# Minibinder edits against an OmpH family outer membrane protein

The starting design is a 74-residue minibinder set against a mostly helical site on an OmpH family outer membrane protein from a Gammaproteobacteria bacterium.

Target sequence: MKNFTSGIWIMLSLALSLAAAPASASDFKIGYVNAARLIKEAPQALAASKKLEKEFAPRKKKLDASRAKIKKLEADLEKNALVMKEDARAKKEKELANLQRDWKRERAEVQEDYNVRRNEEIAKLEQEVYKAIVKHGEENKYDLIVRSDLILYANQKSDITDAILKRLGKK

Starting design: GVEIDLFAYQLFKEFPNDLFDDPDDDEEFFVQKDEDGNKVVYVFVKDDDGEYVLDKVIIRDPDGNLIEVIDVDD

A model of the two together, with the target as the first chain:
Amino acid sequence: MKNFTSGIWIMLSLALSLAAAPASASDFKIGYVNAARLIKEAPQALAASKKLEKEFAPRKKKLDASRAKIKKLEADLEKNALVMKEDARAKKEKELANLQRDWKRERAEVQEDYNVRRNEEIAKLEQEVYKAIVKHGEENKYDLIVRSDLILYANQKSDITDAILKRLGKK
Amino acid sequence: GVEIDLFAYQLFKEFPNDLFDDPDDDEEFFVQKDEDGNKVVYVFVKDDDGEYVLDKVIIRDPDGNLIEVIDVDD
């Protein structure tokens, strides 16, 4: 007589060996962040952007007014060139060239100063982001948090970018 | 030597606010400070394909005086 209980025990043993629980000894917890997203999307970045816009608004307004004056003089010369006396035309063309040169110089200076200020605000934001990442890592028992640009592959559940953004006050 | 920090440049481009975002503008500036406090200005110009390429590097001391201009010919 065949013993069917032997077959049941073999199948039960195999099923039990396949039901191995996830090893809790694999508690090495790794997260990653998209730093570019943090800089772009943090509420502090928008606030710094608004501050810079206000800081530079008077200089930008002056540049825009100078450009408008240049365009008006260009249009006047284009419209009236054939009826102007040669010395009057030459004087206006020299005035235009001087205004264009002065405007270009001033615009470059303002843009350079603006970009220095942007870099300073980005550096401040990087410090705030770093502190938020460290605090999140400590509170949630992360062993390592890495920048996403250094990673070839990671499971999406390891992405903590949105959690860091919420800590920074997004939404 | 003066080398561009490509990661810092990426973050600079991602930062919201482009007060000088004029499509007719042929130049873009990225500015860093070196270890001595000098201002290092990377000047990018738009090529025929509309891509910004590095044209020159201008180095100024903390008082704004020109130290060096490095032309980049590509």

The binder's first helix and following loop lay F7, L11, F12, F15, L19 and F20 against the target. Its strands cover target residues A108 to E120, where binder K39 and R60 form salt bridges with target E112. All structures here, and all verdicts on whether an edit helps binding, are computed rather than measured.

## E14M + F29Y

For E14M + F29Y, we'd expect weaker binding than the starting design's. Binder E14, in the first helix, rests on target A36, while F29, in the first strand, lies against target A108 and Q111. The variant cannot be placed reliably, so the lost charge and added hydroxyl cannot be judged separately.

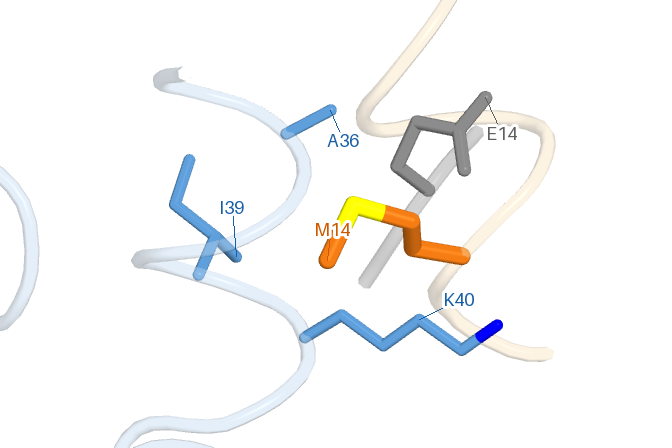
E14M beside target A36, I39 and K40, with the old side chain gray, the new one orange and target residues blue. Each close-up shows one of several predicted models, with close polar atoms joined by dashes; the text goes by what most predictions agree on, which may be fewer bonds.

## F15Y + E27M

The F15Y + E27M variant shows poorer predicted binding. Binder loop residue F15 nestles among target I39, A45, A48, S49, R118 and I122, whereas first-strand E27 only grazes target Q111. A hydroxyl may suit that largely nonpolar pocket badly, but the variant's placement is uncertain and neither edit is isolated.

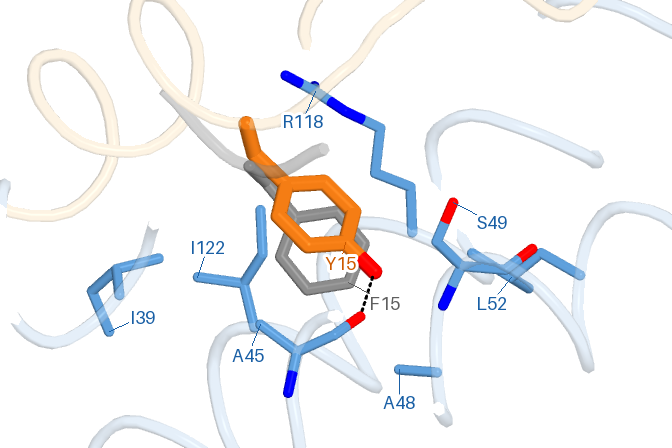
F15Y among target I39, A45, S49, R118 and I122.

## F12L + F15N

Given F12L + F15N, the model would expect diminished binding. Binder F12, in the first helix, lies against target N115, R118 and I122, the last two shared with F15. No dependable structure emerges. Removing both rings and putting a polar amide in the pocket plausibly costs too much nonpolar contact.

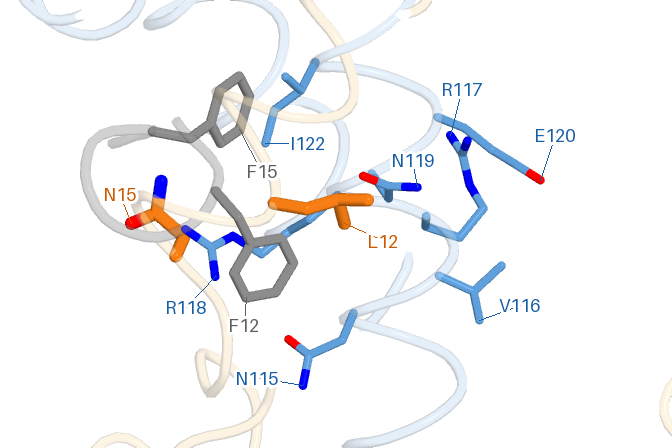
F12L + F15N, overlaid on the earlier design's pose, near target N115, R118 and I122.

## F29N + V41A

The F29N + V41A variant is predicted to bind less avidly than the starting design. It shrinks the binder side chains covering target A108 and Q111 and, from the second strand, target E112. Thinner coverage of this helix may be the cause, though the modelled arrangement is too uncertain to tell.

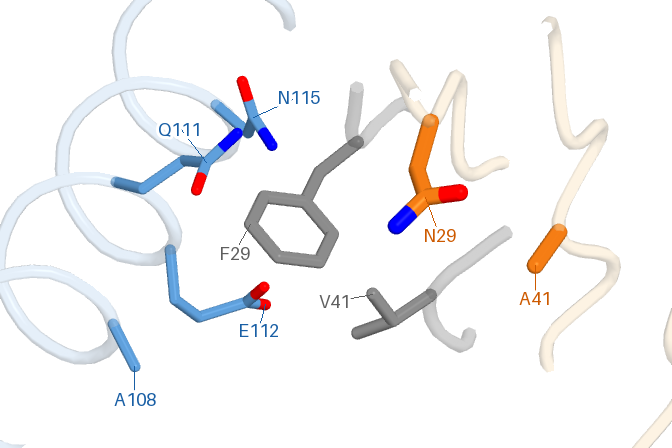
F29N + V41A facing target A108, Q111, E112 and N115.

## F7Y + K39R

For F7Y + K39R, we'd expect stronger binding than the starting design's. In the first helix, binder Y7 keeps the contact with target R147 and trades A35 for D149. On the second strand, binder R39 retains lysine's contacts with target E112 and V116 and adds a salt bridge to D113. Arginine's broad charged group suits neighboring carboxylates, although either edit could supply the gain. Both are carried forward.

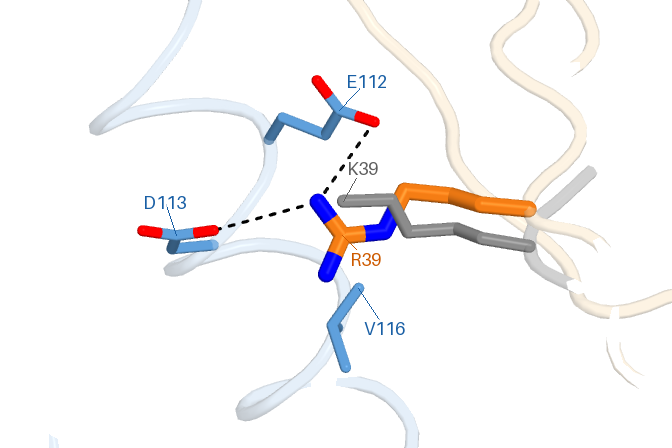
K39R beside target E112, D113 and V116.

## E3R + F12W

The E3R + F12W variant shows poorer predicted binding than the best design so far. Binder position 3, near the N terminus, makes no lasting target contact with either side chain. W12 keeps phenylalanine's contacts and adds a hydrogen bond to target N115, while binder L11 loses target I122. The larger ring may displace its neighbors, but the charge reversal could also matter.

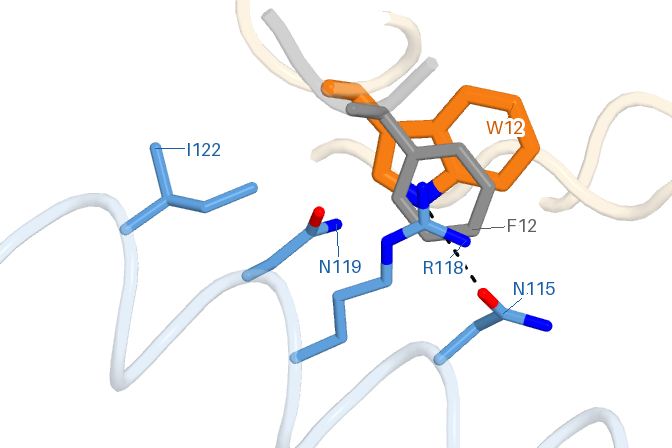
F12W beside target N115, R118, N119 and I122.

## V41Y

Given V41Y, the model would expect greatly diminished binding. Binder Y41 still lies against target E112 and gains a hydrogen bond to it. However, binder F29 loses target A108, and N17 loses its hydrogen bond to target S49. The bulky ring probably shifts the binder's seating at a cost the new bond cannot repay.

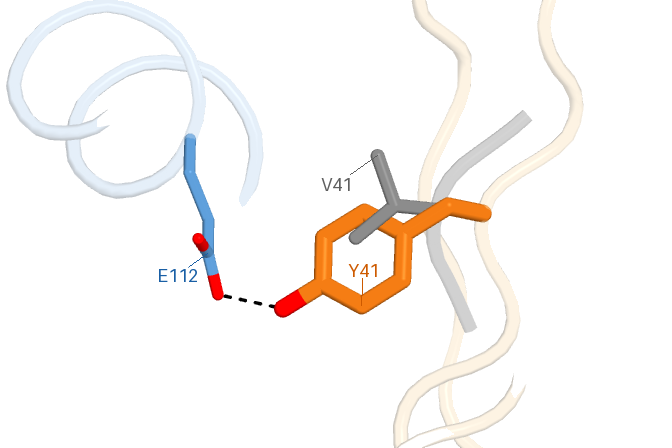
V41Y beside target E112.

## F30A + R60K

The F30A + R60K variant is expected to bind far less avidly than the best design so far, and its position on the target is unresolved. First-strand F30 only brushes target N115 and N119, so it may mainly support the binder's fold. Third-strand R60 pairs with target E112, and lysine keeps the charge with less reach. Either edit could be responsible.

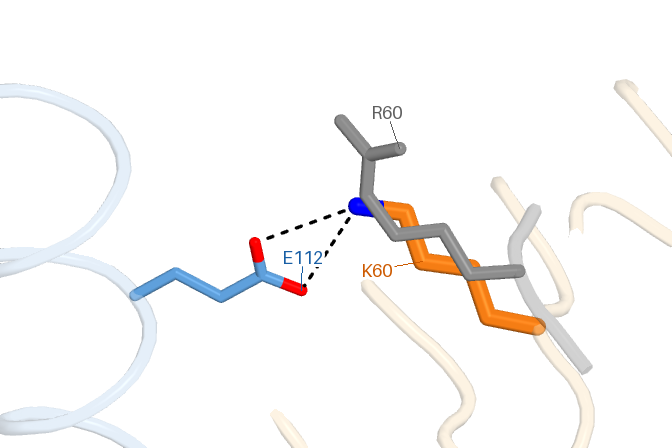
R60K beside target E112.

## F15A + V41Y

For F15A + V41Y, we'd expect much weaker binding than that of the best design so far. No trustworthy complex results. Alanine would leave the pocket by target I39 and I122 largely empty, but V41Y is already very costly alone, so the share due to F15A is unknown.

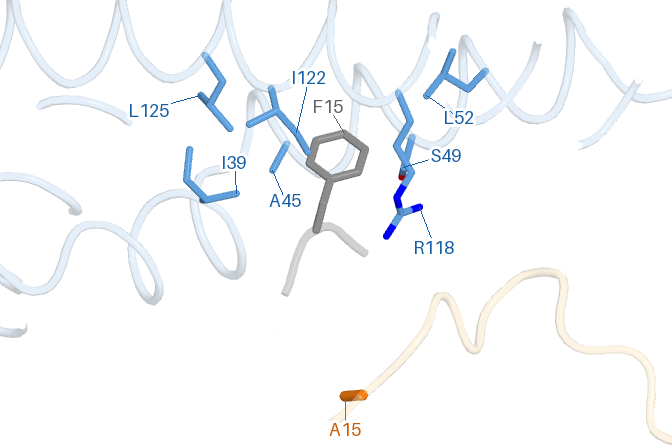
F15A, overlaid on the earlier design's pose, among target I39, L52, R118 and I122.

## E27D

The E27D variant shows poorer predicted binding. Binder E27 only skims target K104 and R107, and the shorter aspartate instead makes a backbone hydrogen bond with target Q111. In the binder's loop, D18 loses target R118, and L19 loses target E53 and a backbone hydrogen bond to Y114 while gaining F56 and K60. Glutamate's length may better suit the basic patch, though the contacts give no clear explanation.

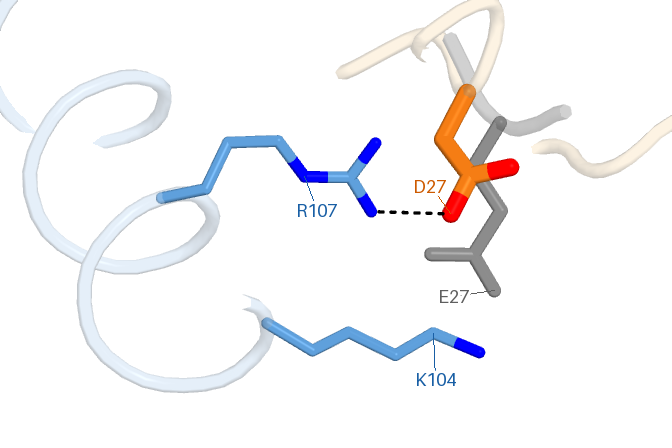
E27D near target K104 and R107.

## F12M + R39H

Given F12M + R39H, the model would expect diminished binding. Binder M12 touches only target R118, giving up N115 and I122. Binder H39 stays against target V116 but loses the salt bridges to E112 and D113. Histidine is shorter and mostly uncharged, a plausible drawback here, although the edits are not separated.

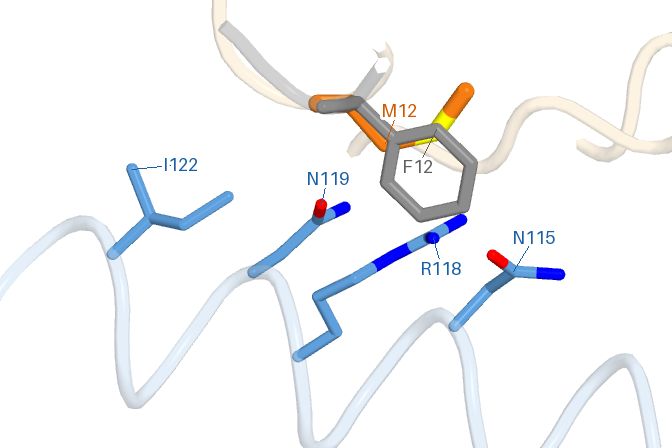
F12M beside target N115, R118, N119 and I122.

## F12V

The F12V variant is predicted to bind more avidly than the best design so far, and the edit is carried forward. Like methionine, valine keeps only target R118, which points toward R39H as the previous variant's problem. Binder F15 exchanges target A45 for L52, D25 gains a hydrogen bond to target Q111, and E27 gains a salt bridge to target R107. A compact side chain may let the rest of the binder settle more favorably.

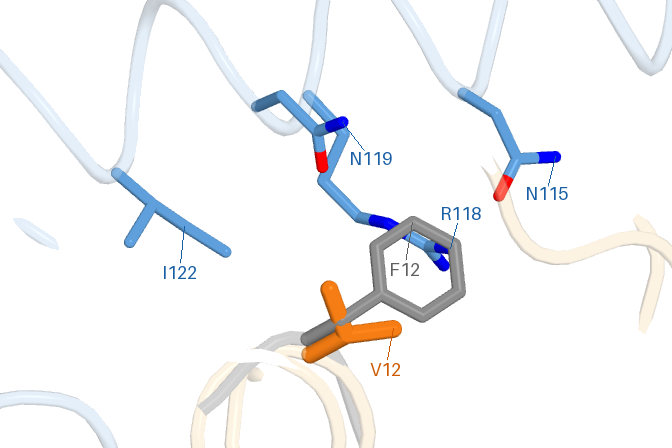
F12V beside target N115, R118, N119 and I122.

## L6E + Q10M

For L6E + Q10M, we'd expect stronger binding than that of the best design so far. Both edits lie in the binder's first helix, and both are kept. Position 6 has no stable target contact before or after, while M10 rests on target A36 as glutamine does. Methionine may suit that nonpolar spot and glutamate the solvent, but the contacts do not explain the gain: binder L11 even loses target A36, and E14 loses target K40.

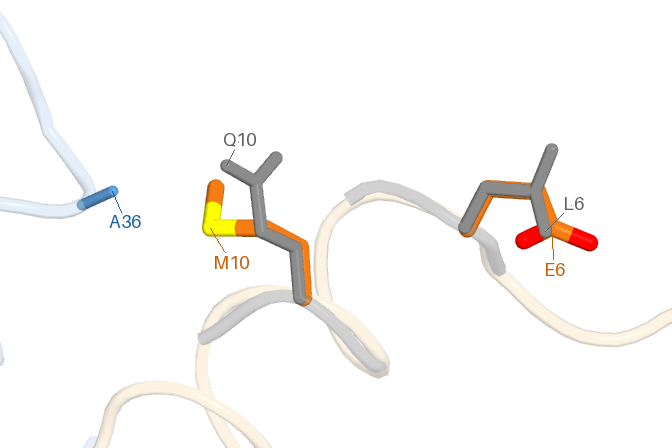
L6E + Q10M with target A36.

## R39V

The R39V variant shows much poorer predicted binding. Binder R39 lies along target V116 and forms a salt bridge with E112, which valine scarcely reaches. Binder R60 also loses its close packing against that glutamate. This single edit suggests that position 39 needs length, positive charge or both.

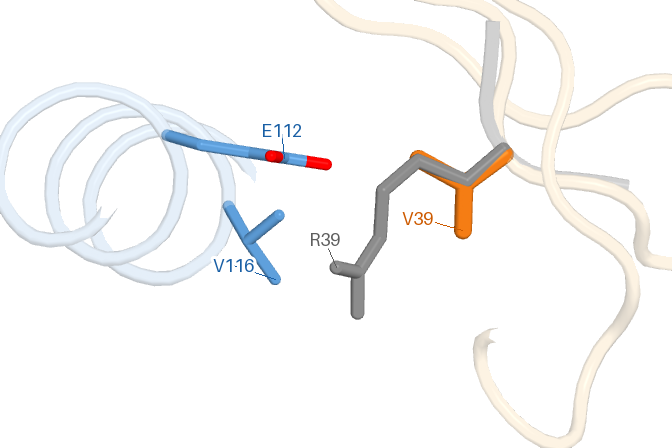
R39V beside target E112 and V116.

## F15Q + R39M

Given F15Q + R39M, the model would expect greatly diminished binding, and it offers no reliable placement. Glutamine puts a polar group where binder F15 meets target I39, L52 and I122, and methionine cannot form a salt bridge with target E112. Both are plausible losses, but their shares are unknown.

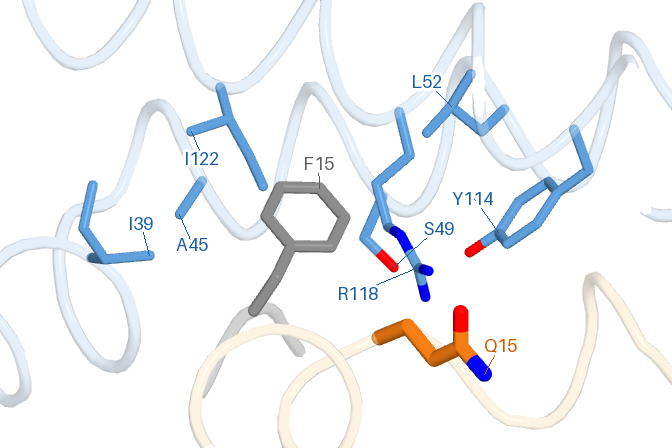
F15Q, overlaid on the earlier design's pose, among target I39, L52, R118 and I122.

## Y7E

The Y7E variant is expected to bind less avidly than the best design so far. Binder Y7 here lies against target A35 and R147. Glutamate forms a salt bridge with R147 but gives up A35, and binder M10 loses target A36. The ring's broad surface seems worth more than the charge pair.

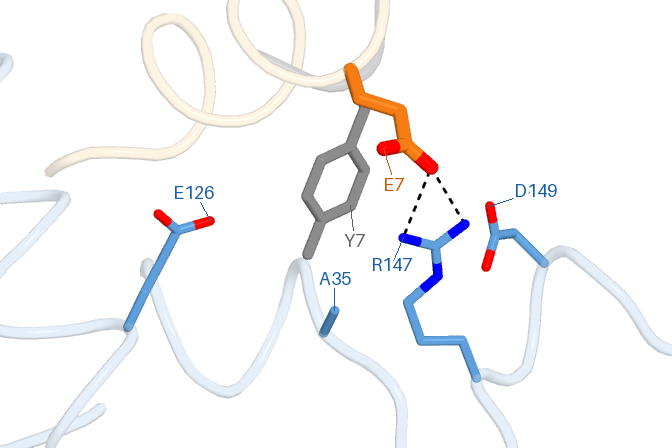
Y7E among target A35, E126, R147 and D149.

## The final design

The best design overall carries L6E + F7Y + Q10M + F12V + K39R. It is predicted to bind far better than the starting design, with a confidently modelled interface.

Final design: GVEIDEYAYMLVKEFPNDLFDDPDDDEEFFVQKDEDGNRVVYVFVKDDDGEYVLDKVIIRDPDGNLIEVIDVDD

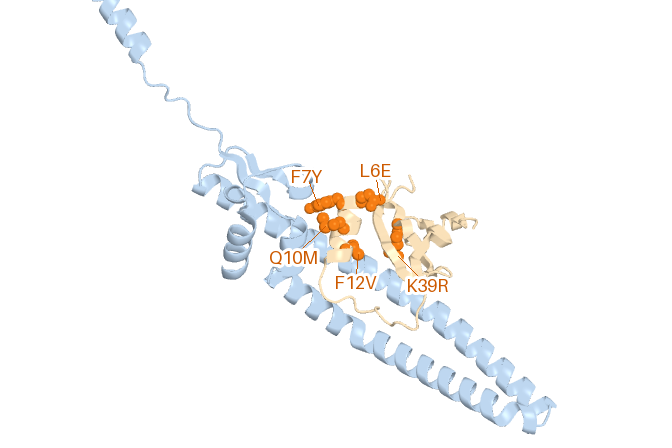
The final complex, with the target pale blue, the binder pale orange and side chains that differ from the start as orange spheres.

## What the target wants

Along the binder's first helix, the predictions favor an aromatic ring at position 7 against target A35 and R147, and compact valine at 12. Methionine at 10 and glutamate at 6 are favored as a pair. Binder F15 fills the pocket by target I39, L52 and I122, and every replacement fares worse, though always alongside another edit. Binder L11, L19 and F20 add nonpolar contact but are untested.

On the strands, the predictions favor long, positive side chains at target E112, supplied by binder R39 and R60, with small V41 beside them. They also favor retaining binder E27 and, on evidence from paired edits only, F29 against target A108 and Q111.

The changes to avoid are a bulky ring at binder position 41, a short or uncharged residue at 39, glutamate at 7 and probably tryptophan at 12. Several of these add a hydrogen bond or salt bridge yet lower predicted binding, so a new polar contact is worth weighing against the packing it disturbs.